# Fitting a minibinder to a Sphingopyxis LprI-like protein

A binder at this site must cover exposed hydrophobic side chains while accommodating the charged groups and loop backbone beside them. The target is a lysozyme inhibitor LprI-like N-terminal domain-containing protein from Sphingopyxis, and the minibinder has 64 residues. All structures and shifts in binding described here are predictions, not measurements.

Target sequence: MILALFYLAVAVAEDSPVDCDNQRYQVEMNYCAGKAYEVADAALNAQWKLTVAEMRSRDKMIDRRYDSQPTHYDTLLAAQRAWLTYRDQQCLTESFAARGGSMAPMLHSGCMERLTEARTAELKALVEEY

Starting binder: MTAEEKYQIVKAKAKAEVREAKANGDEELGYDAIEYYRNYSINEIGLSYPGAHKFLEEMLRLLA

Co-folded model of the target and the binder:
Amino acid sequence: MILALFYLAVAVAEDSPVDCDNQRYQVEMNYCAGKAYEVADAALNAQWKLTVAEMRSRDKMIDRRYDSQPTHYDTLLAAQRAWLTYRDQQCLTESFAARGGSMAPMLHSGCMERLTEARTAELKALVEEY
Amino acid sequence: MTAEEKYQIVKAKAKAEVREAKANGDEELGYDAIEYYRNYSINEIGLSYPGAHKFLEEMLRLLA
Repeated sequence: MILALFYLAVAVAEDSPVDCDNQRYQVEMNYCAGKAYEVADAALNAQWKLTVAEMRSRDKMIDRRYDSQPTHYDTLLAAQRAWLTYRDQQCLTESFAARGGSMAPMLHSGCMERLTEARTAELKALVEEY
Repeated sequence: MTAEEKYQIVKAKAKAEVREAKANGDEELGYDAIEYYRNYSINEIGLSYPGAHKFLEEMLRLLA
């Protein structure tokens, strides 16, 4: 997409206070892990919009004369809300392996990135239908 | 004193120390200060992890 190329060039050119390709200190590793989660979160939000649009489109085809079950969108939204709660609590739990230490925020960010990337793949699979 | 008021005091102290480290060209002292105040804010004040990430970004930009 042409707009994506514009944003990519500008965003990539912005200075980071840390070189995340050459991390030397714990504070740098914590920062870079947080940034990686931010990227994963942005990708999830982008995919969410696409998946919602598809589910709403499928919902228009429900014949309510013969189908009283929840819409595609309603169950998707309920699943996403449950997943958000799960992600947040799981990642707190994983960070507690280093409870009170300087590594705990990095473990949290790593978990947040991992689970968010996995959820994005699940949302993408929903629109790819087999 | 509320947790937010305590945090603002700690943040002001962290900023002062990071600015001094920058002025002296002492990168390692700056990183040590950032780590100390971040850990203190989480462990003693209850700063959330999103808040700790914001703190880290602000301090690293001051030191850079």

Each design modifies the template, meaning the best design so far.

## Design 1

The binder takes lysine in place of Asn43 and serine in place of Tyr49. Asn43 hydrogen-bonds to the target's Gly100 backbone, while Tyr49 lies against target Leu92, Ser95, Pro105 and His108 and hydrogen-bonds to Ser95.

The predicted effect is negative, and the template stays. No reliable complex emerges, and losing either set of contacts could be responsible.

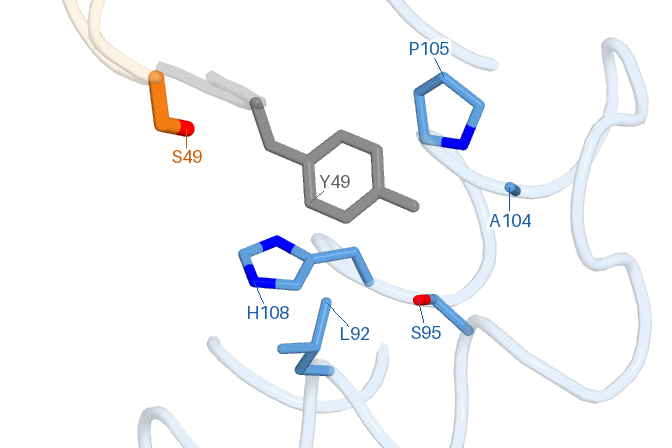
Serine (new, orange) in place of binder Tyr49 (old, gray), with target Leu92, Ser95, Pro105 and His108 (blue). In every panel, a dashed line is a polar contact in that particular model; the discussion ignores those that don't recur across predictions.

## Design 2

Helix 3 receives phenylalanine in place of His53 and valine in place of Glu57. Both original residues touch target Tyr31, and His53 also meets target Gly34 and Lys35 and hydrogen-bonds to target Glu38.

The pair is predicted to boost binding greatly and enters the template. Phe53 keeps the same neighbors without the hydrogen bond, and Val57 rests on target Tyr31. Nonpolar cover probably suits that ring, though neither change can be credited alone.

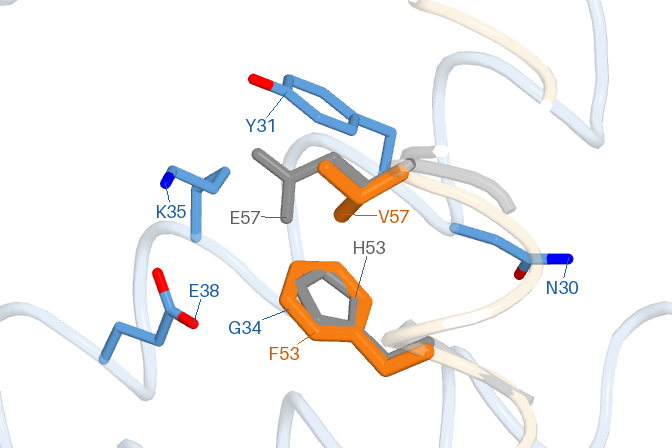
Phenylalanine and valine in place of binder His53 and Glu57, with target Tyr31, Gly34, Lys35 and Glu38.

## Design 3

This design has threonine in place of Val10, which lacks a steady target contact, and aspartate in place of Arg61, which lies near the target's similarly charged Lys35.

Predicted binding is essentially unchanged, so neither is kept. Thr10 stays off the interface and Asp61 grazes target Pro17. Removing the charge repulsion apparently offers little here.

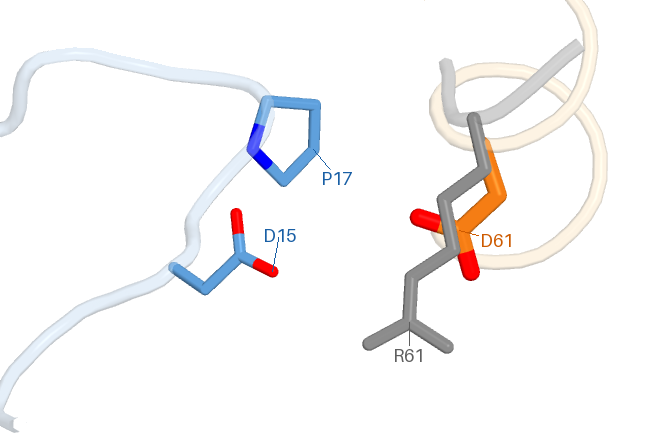
Aspartate in place of binder Arg61, with target Asp15 and Pro17.

## Design 4

The changes are tryptophan in place of Phe53 and tyrosine in place of Leu60. Phe53 covers target Tyr31, Gly34, Lys35 and Glu38, and Leu60 touches target Pro17 and Tyr31.

Together they are predicted to diminish binding sharply and are dropped. The binder's placement becomes uncertain, perhaps because one or both larger side chains crowd the interface.

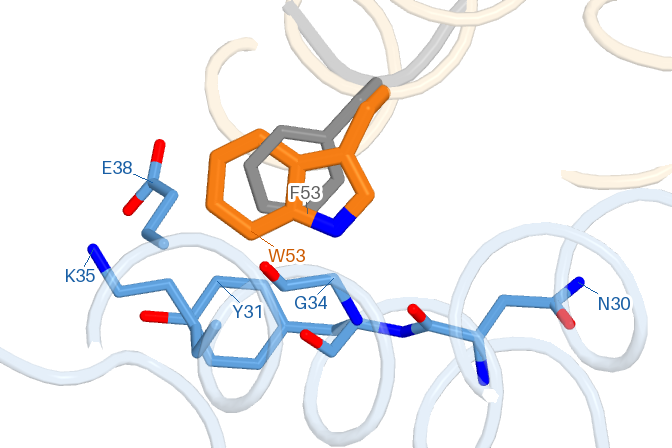
Tryptophan in place of binder Phe53, overlaid on the template's pose, with target Tyr31, Gly34, Lys35 and Glu38.

## Design 5

The only change is histidine in place of Tyr49, whose ring lies among target Leu92, Ser95, Pro105 and His108.

The predicted effect is negative, so tyrosine stays. His49 reaches only Leu92 and His108, losing the Ser95 hydrogen bond. Binder Asn39 and Asn43 also release target Ser102 and Gly100, and binder Glu27 approaches the like charge of target Glu28. The smaller ring seems too short to anchor this patch.

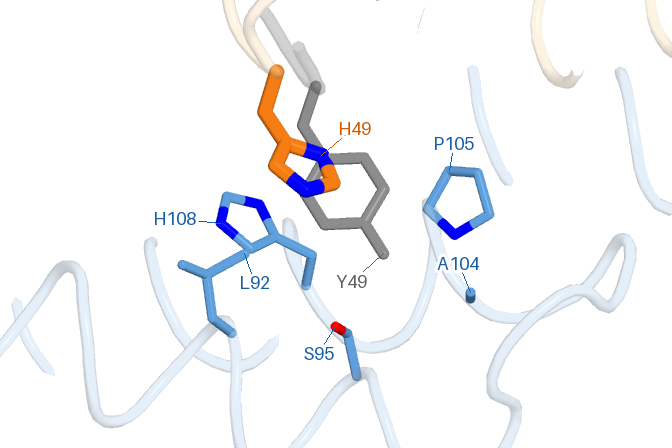
Histidine in place of binder Tyr49, with target Leu92, Ser95, Pro105 and His108.

## Design 6

Here the binder carries tryptophan in place of Leu60, which sits against target Pro17 and Tyr31.

This is predicted to diminish binding greatly, and the template stands. No dependable bound arrangement is found. The indole is plausibly too bulky for a space that accommodates leucine.

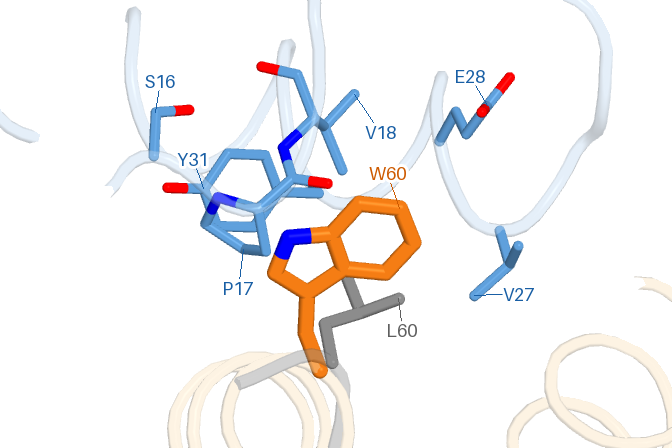
Tryptophan in place of binder Leu60, overlaid on the template's pose, with target Pro17, Val18 and Tyr31.

## Design 7

Glutamine in place of Glu35 accompanies asparagine in place of Phe53. Glu35 hydrogen-bonds to target Ser102, and Phe53 lies along the target helix around Gly34.

The predicted effect is strongly negative, and both are discarded. The modelled complex is too uncertain to give contacts. Losing the aromatic surface is a plausible cause, but the glutamine may contribute.

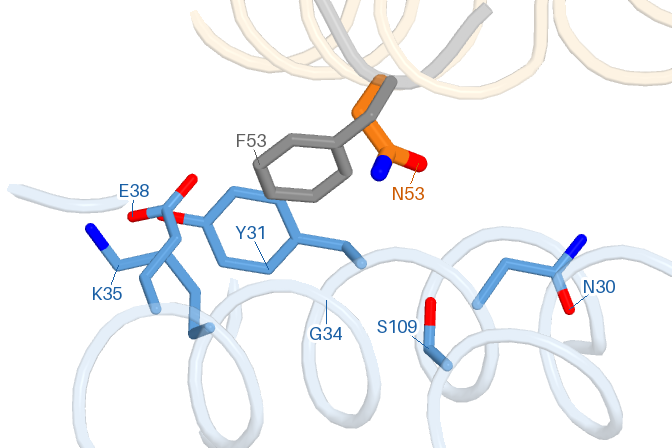
Asparagine in place of binder Phe53, with target Tyr31, Gly34, Lys35 and Glu38.

## Design 8

The binder receives aspartate in place of Ser48, a loop residue without a steady target partner, and asparagine in place of Arg61, near target Lys35.

The combination is predicted to boost binding and becomes the template. Asp48 finds no steady partner either, and Asn61 only brushes target Pro17. Less repulsion might help, but design 3 also removes the arginine without benefit, so the contacts leave this gain unexplained.

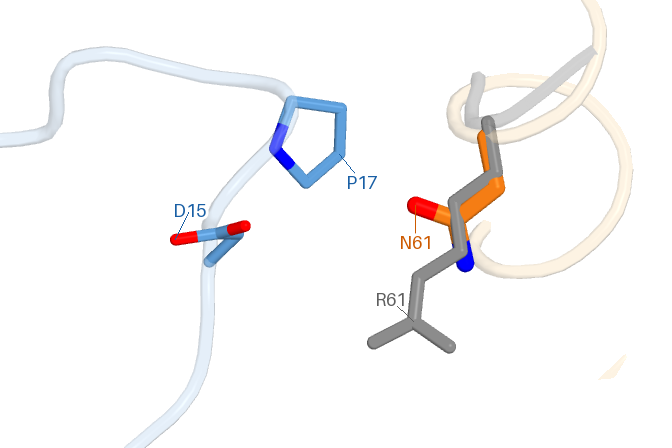
Asparagine in place of binder Arg61, with target Asp15 and Pro17.

## Design 9

This design puts valine in place of binder Glu28 and tryptophan in place of Asn61. The original residues skim target Tyr25 and Pro17, respectively.

The predicted effect is roughly neutral, leaving the template as it is. Val28 still skims Tyr25, while Trp61 spreads over target Asp15, Ser16 and Pro17. Extra contact along this loop apparently adds little.

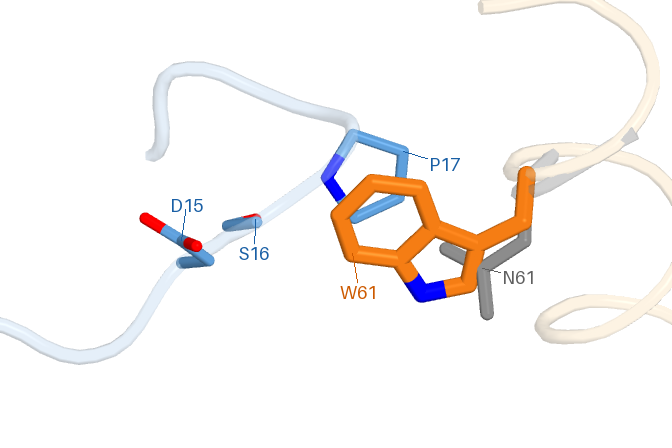
Tryptophan in place of binder Asn61, with target Asp15, Ser16 and Pro17.

## Design 10

The single change is lysine in place of Leu60, a neighbor of target Pro17 and Tyr31.

Lysine is predicted to diminish binding severely and is not kept. The binder cannot be placed with confidence. Putting a charge among nonpolar groups probably carries a high cost in lost hydration.

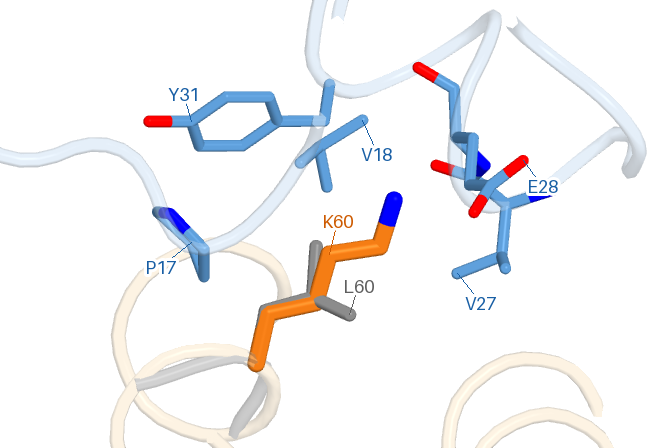
Lysine in place of binder Leu60, overlaid on the template's pose, with target Pro17, Val18 and Tyr31.

## Design 11

The binder takes glycine in place of Glu27 and aspartate in place of Phe53. Glu27 forms a salt bridge with target Arg24 while lying near target Glu28, and Phe53 spans target Tyr31 to Glu38.

With a strongly negative predicted effect, neither is retained. No trustworthy pose results. Aspartate may sacrifice packing and repel target Glu38, while glycine removes the salt bridge and may loosen helix 2.

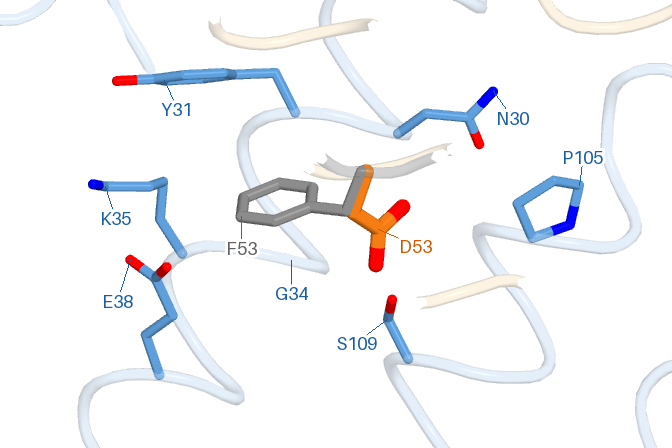
Aspartate in place of binder Phe53, overlaid on the template's pose, with target Tyr31, Gly34, Lys35 and Glu38.

## Design 12

Helix 2 receives glutamate in place of Arg38, which leans on target Asn30.

The charge reversal is predicted to boost binding greatly and joins the template. Binder Glu38 hydrogen-bonds to Asn30. Binder Glu35 and Leu56 now reach target Val27, and Leu60 reaches target Val18, although binder Asn39 leaves target Ser102. Replacing the long cation may let both helices settle closer.

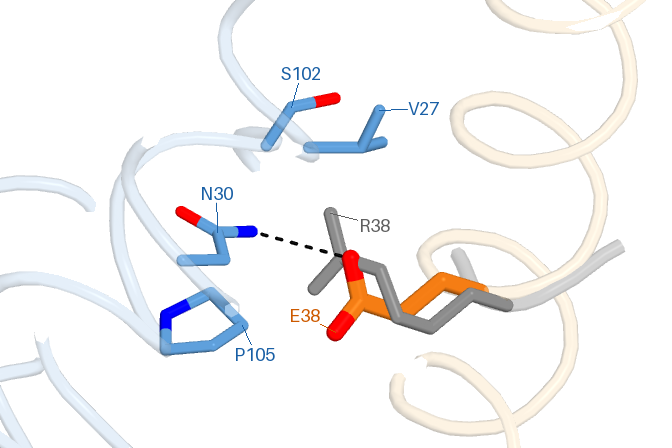
Glutamate in place of binder Arg38, with target Val27, Asn30, Ser102 and Pro105.

## Design 13

The changes are serine in place of Asn39, which now hydrogen-bonds to the target's Gly100 backbone, and phenylalanine in place of Leu60, which touches target Pro17, Val18 and Tyr31.

The predicted effect is negative, and the template holds. Ser39 loses the hydrogen bond. Phe60 adds target Val27 and Glu28, but binder Tyr31 and Glu35 lose Val27. Either the missing bond or displacement by the ring could be the cause.

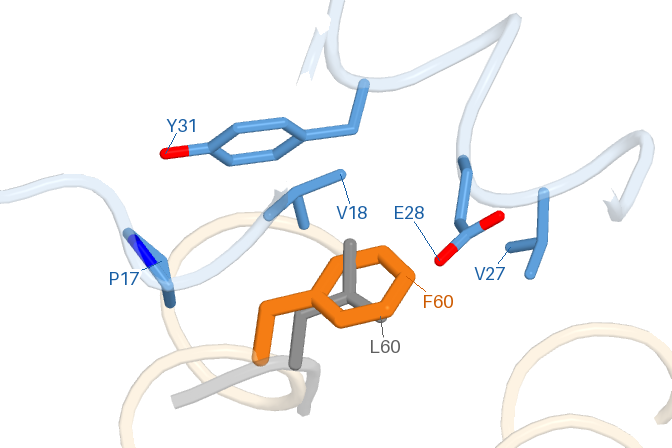
Phenylalanine in place of binder Leu60, with target Pro17, Val18, Val27, Glu28 and Tyr31.

## Design 14

This design has leucine in place of Asn43, whose amide hydrogen-bonds to the backbone of target Gly100.

The change is predicted to diminish binding, so asparagine remains. Leu43 still touches Gly100, but its side chain cannot hydrogen-bond. Since the two residues are similar in size, the polar interaction probably matters.

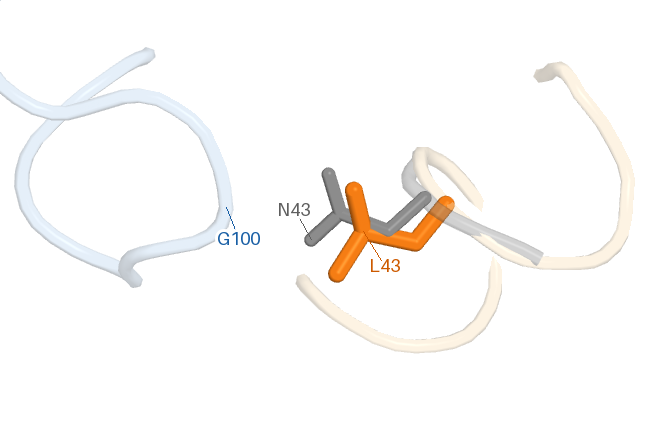
Leucine in place of binder Asn43, with target Gly100.

## Design 15

Methionine in place of Ile34 comes with proline in place of Asn61. The original residues rest on target Val27 and Pro17, respectively.

Predicted binding hardly moves, and neither is adopted. Both contacts persist, suggesting that position 34 accepts another hydrophobic side chain and that position 61 is near enough to the helix end to tolerate proline.

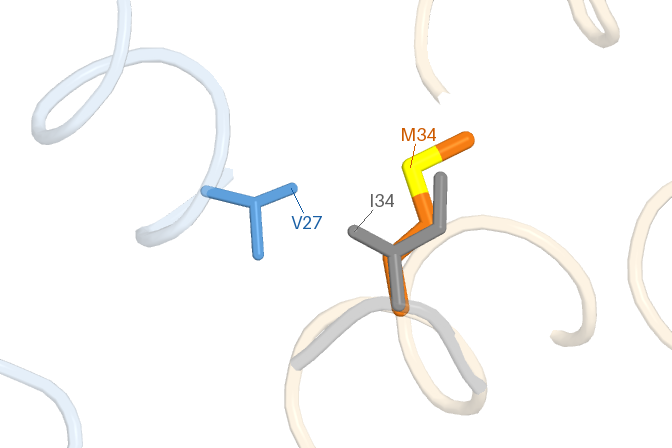
Methionine in place of binder Ile34, with target Val27.

## Design 16

The binder takes serine in place of its Glu38, which hydrogen-bonds to target Asn30, and isoleucine in place of Leu56, which touches target Val27, Asn30 and Tyr31.

The predicted effect is about neutral, and the template is retained. Ile56 keeps those neighbors, while Ser38 makes no lasting contact. Unless isoleucine compensates, this suggests that design 12 gains more from removing arginine than from adding a hydrogen bond.

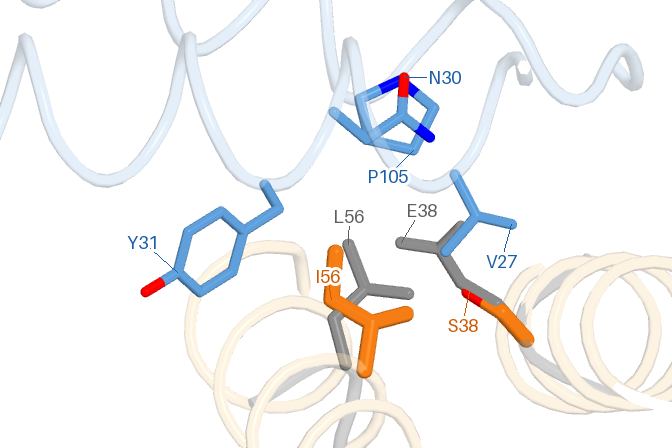
Isoleucine and serine in place of binder Leu56 and Glu38, with target Val27, Asn30, Tyr31 and Pro105.

## What the target favors

Design 12 is the best overall, with far better predicted binding than the start. It carries glutamate in place of Arg38, aspartate in place of Ser48, phenylalanine in place of His53, valine in place of Glu57 and asparagine in place of Arg61.

Final binder: MTAEEKYQIVKAKAKAEVREAKANGDEELGYDAIEYYENYSINEIGLDYPGAFKFLVEMLNLLA

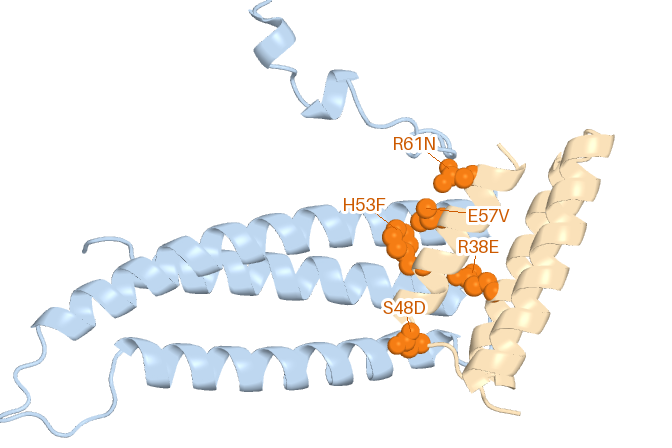
The final complex, with the target pale blue, the binder pale orange and side chains that differ from the start as orange spheres.

The predictions favor a closely fitted nonpolar face around target Tyr31, built from binder Phe53, Val57, Leu60 and leucine or isoleucine at 56. They also favor binder Tyr49, which reaches target Ser95 and Pro105, and binder Asn43, which hydrogen-bonds to the target's Gly100 backbone. Binder Tyr31 and Ile34 cover target Val27, though that tyrosine is never varied. Binder position 38 appears to prefer glutamate or serine over arginine, while position 61 is permissive.

The predictions disfavor large rings or lysine at binder position 60, a shorter ring at 49 and leucine at 43. Tryptophan and small polar residues at 53 also look unfavorable, although each is tested only alongside another change.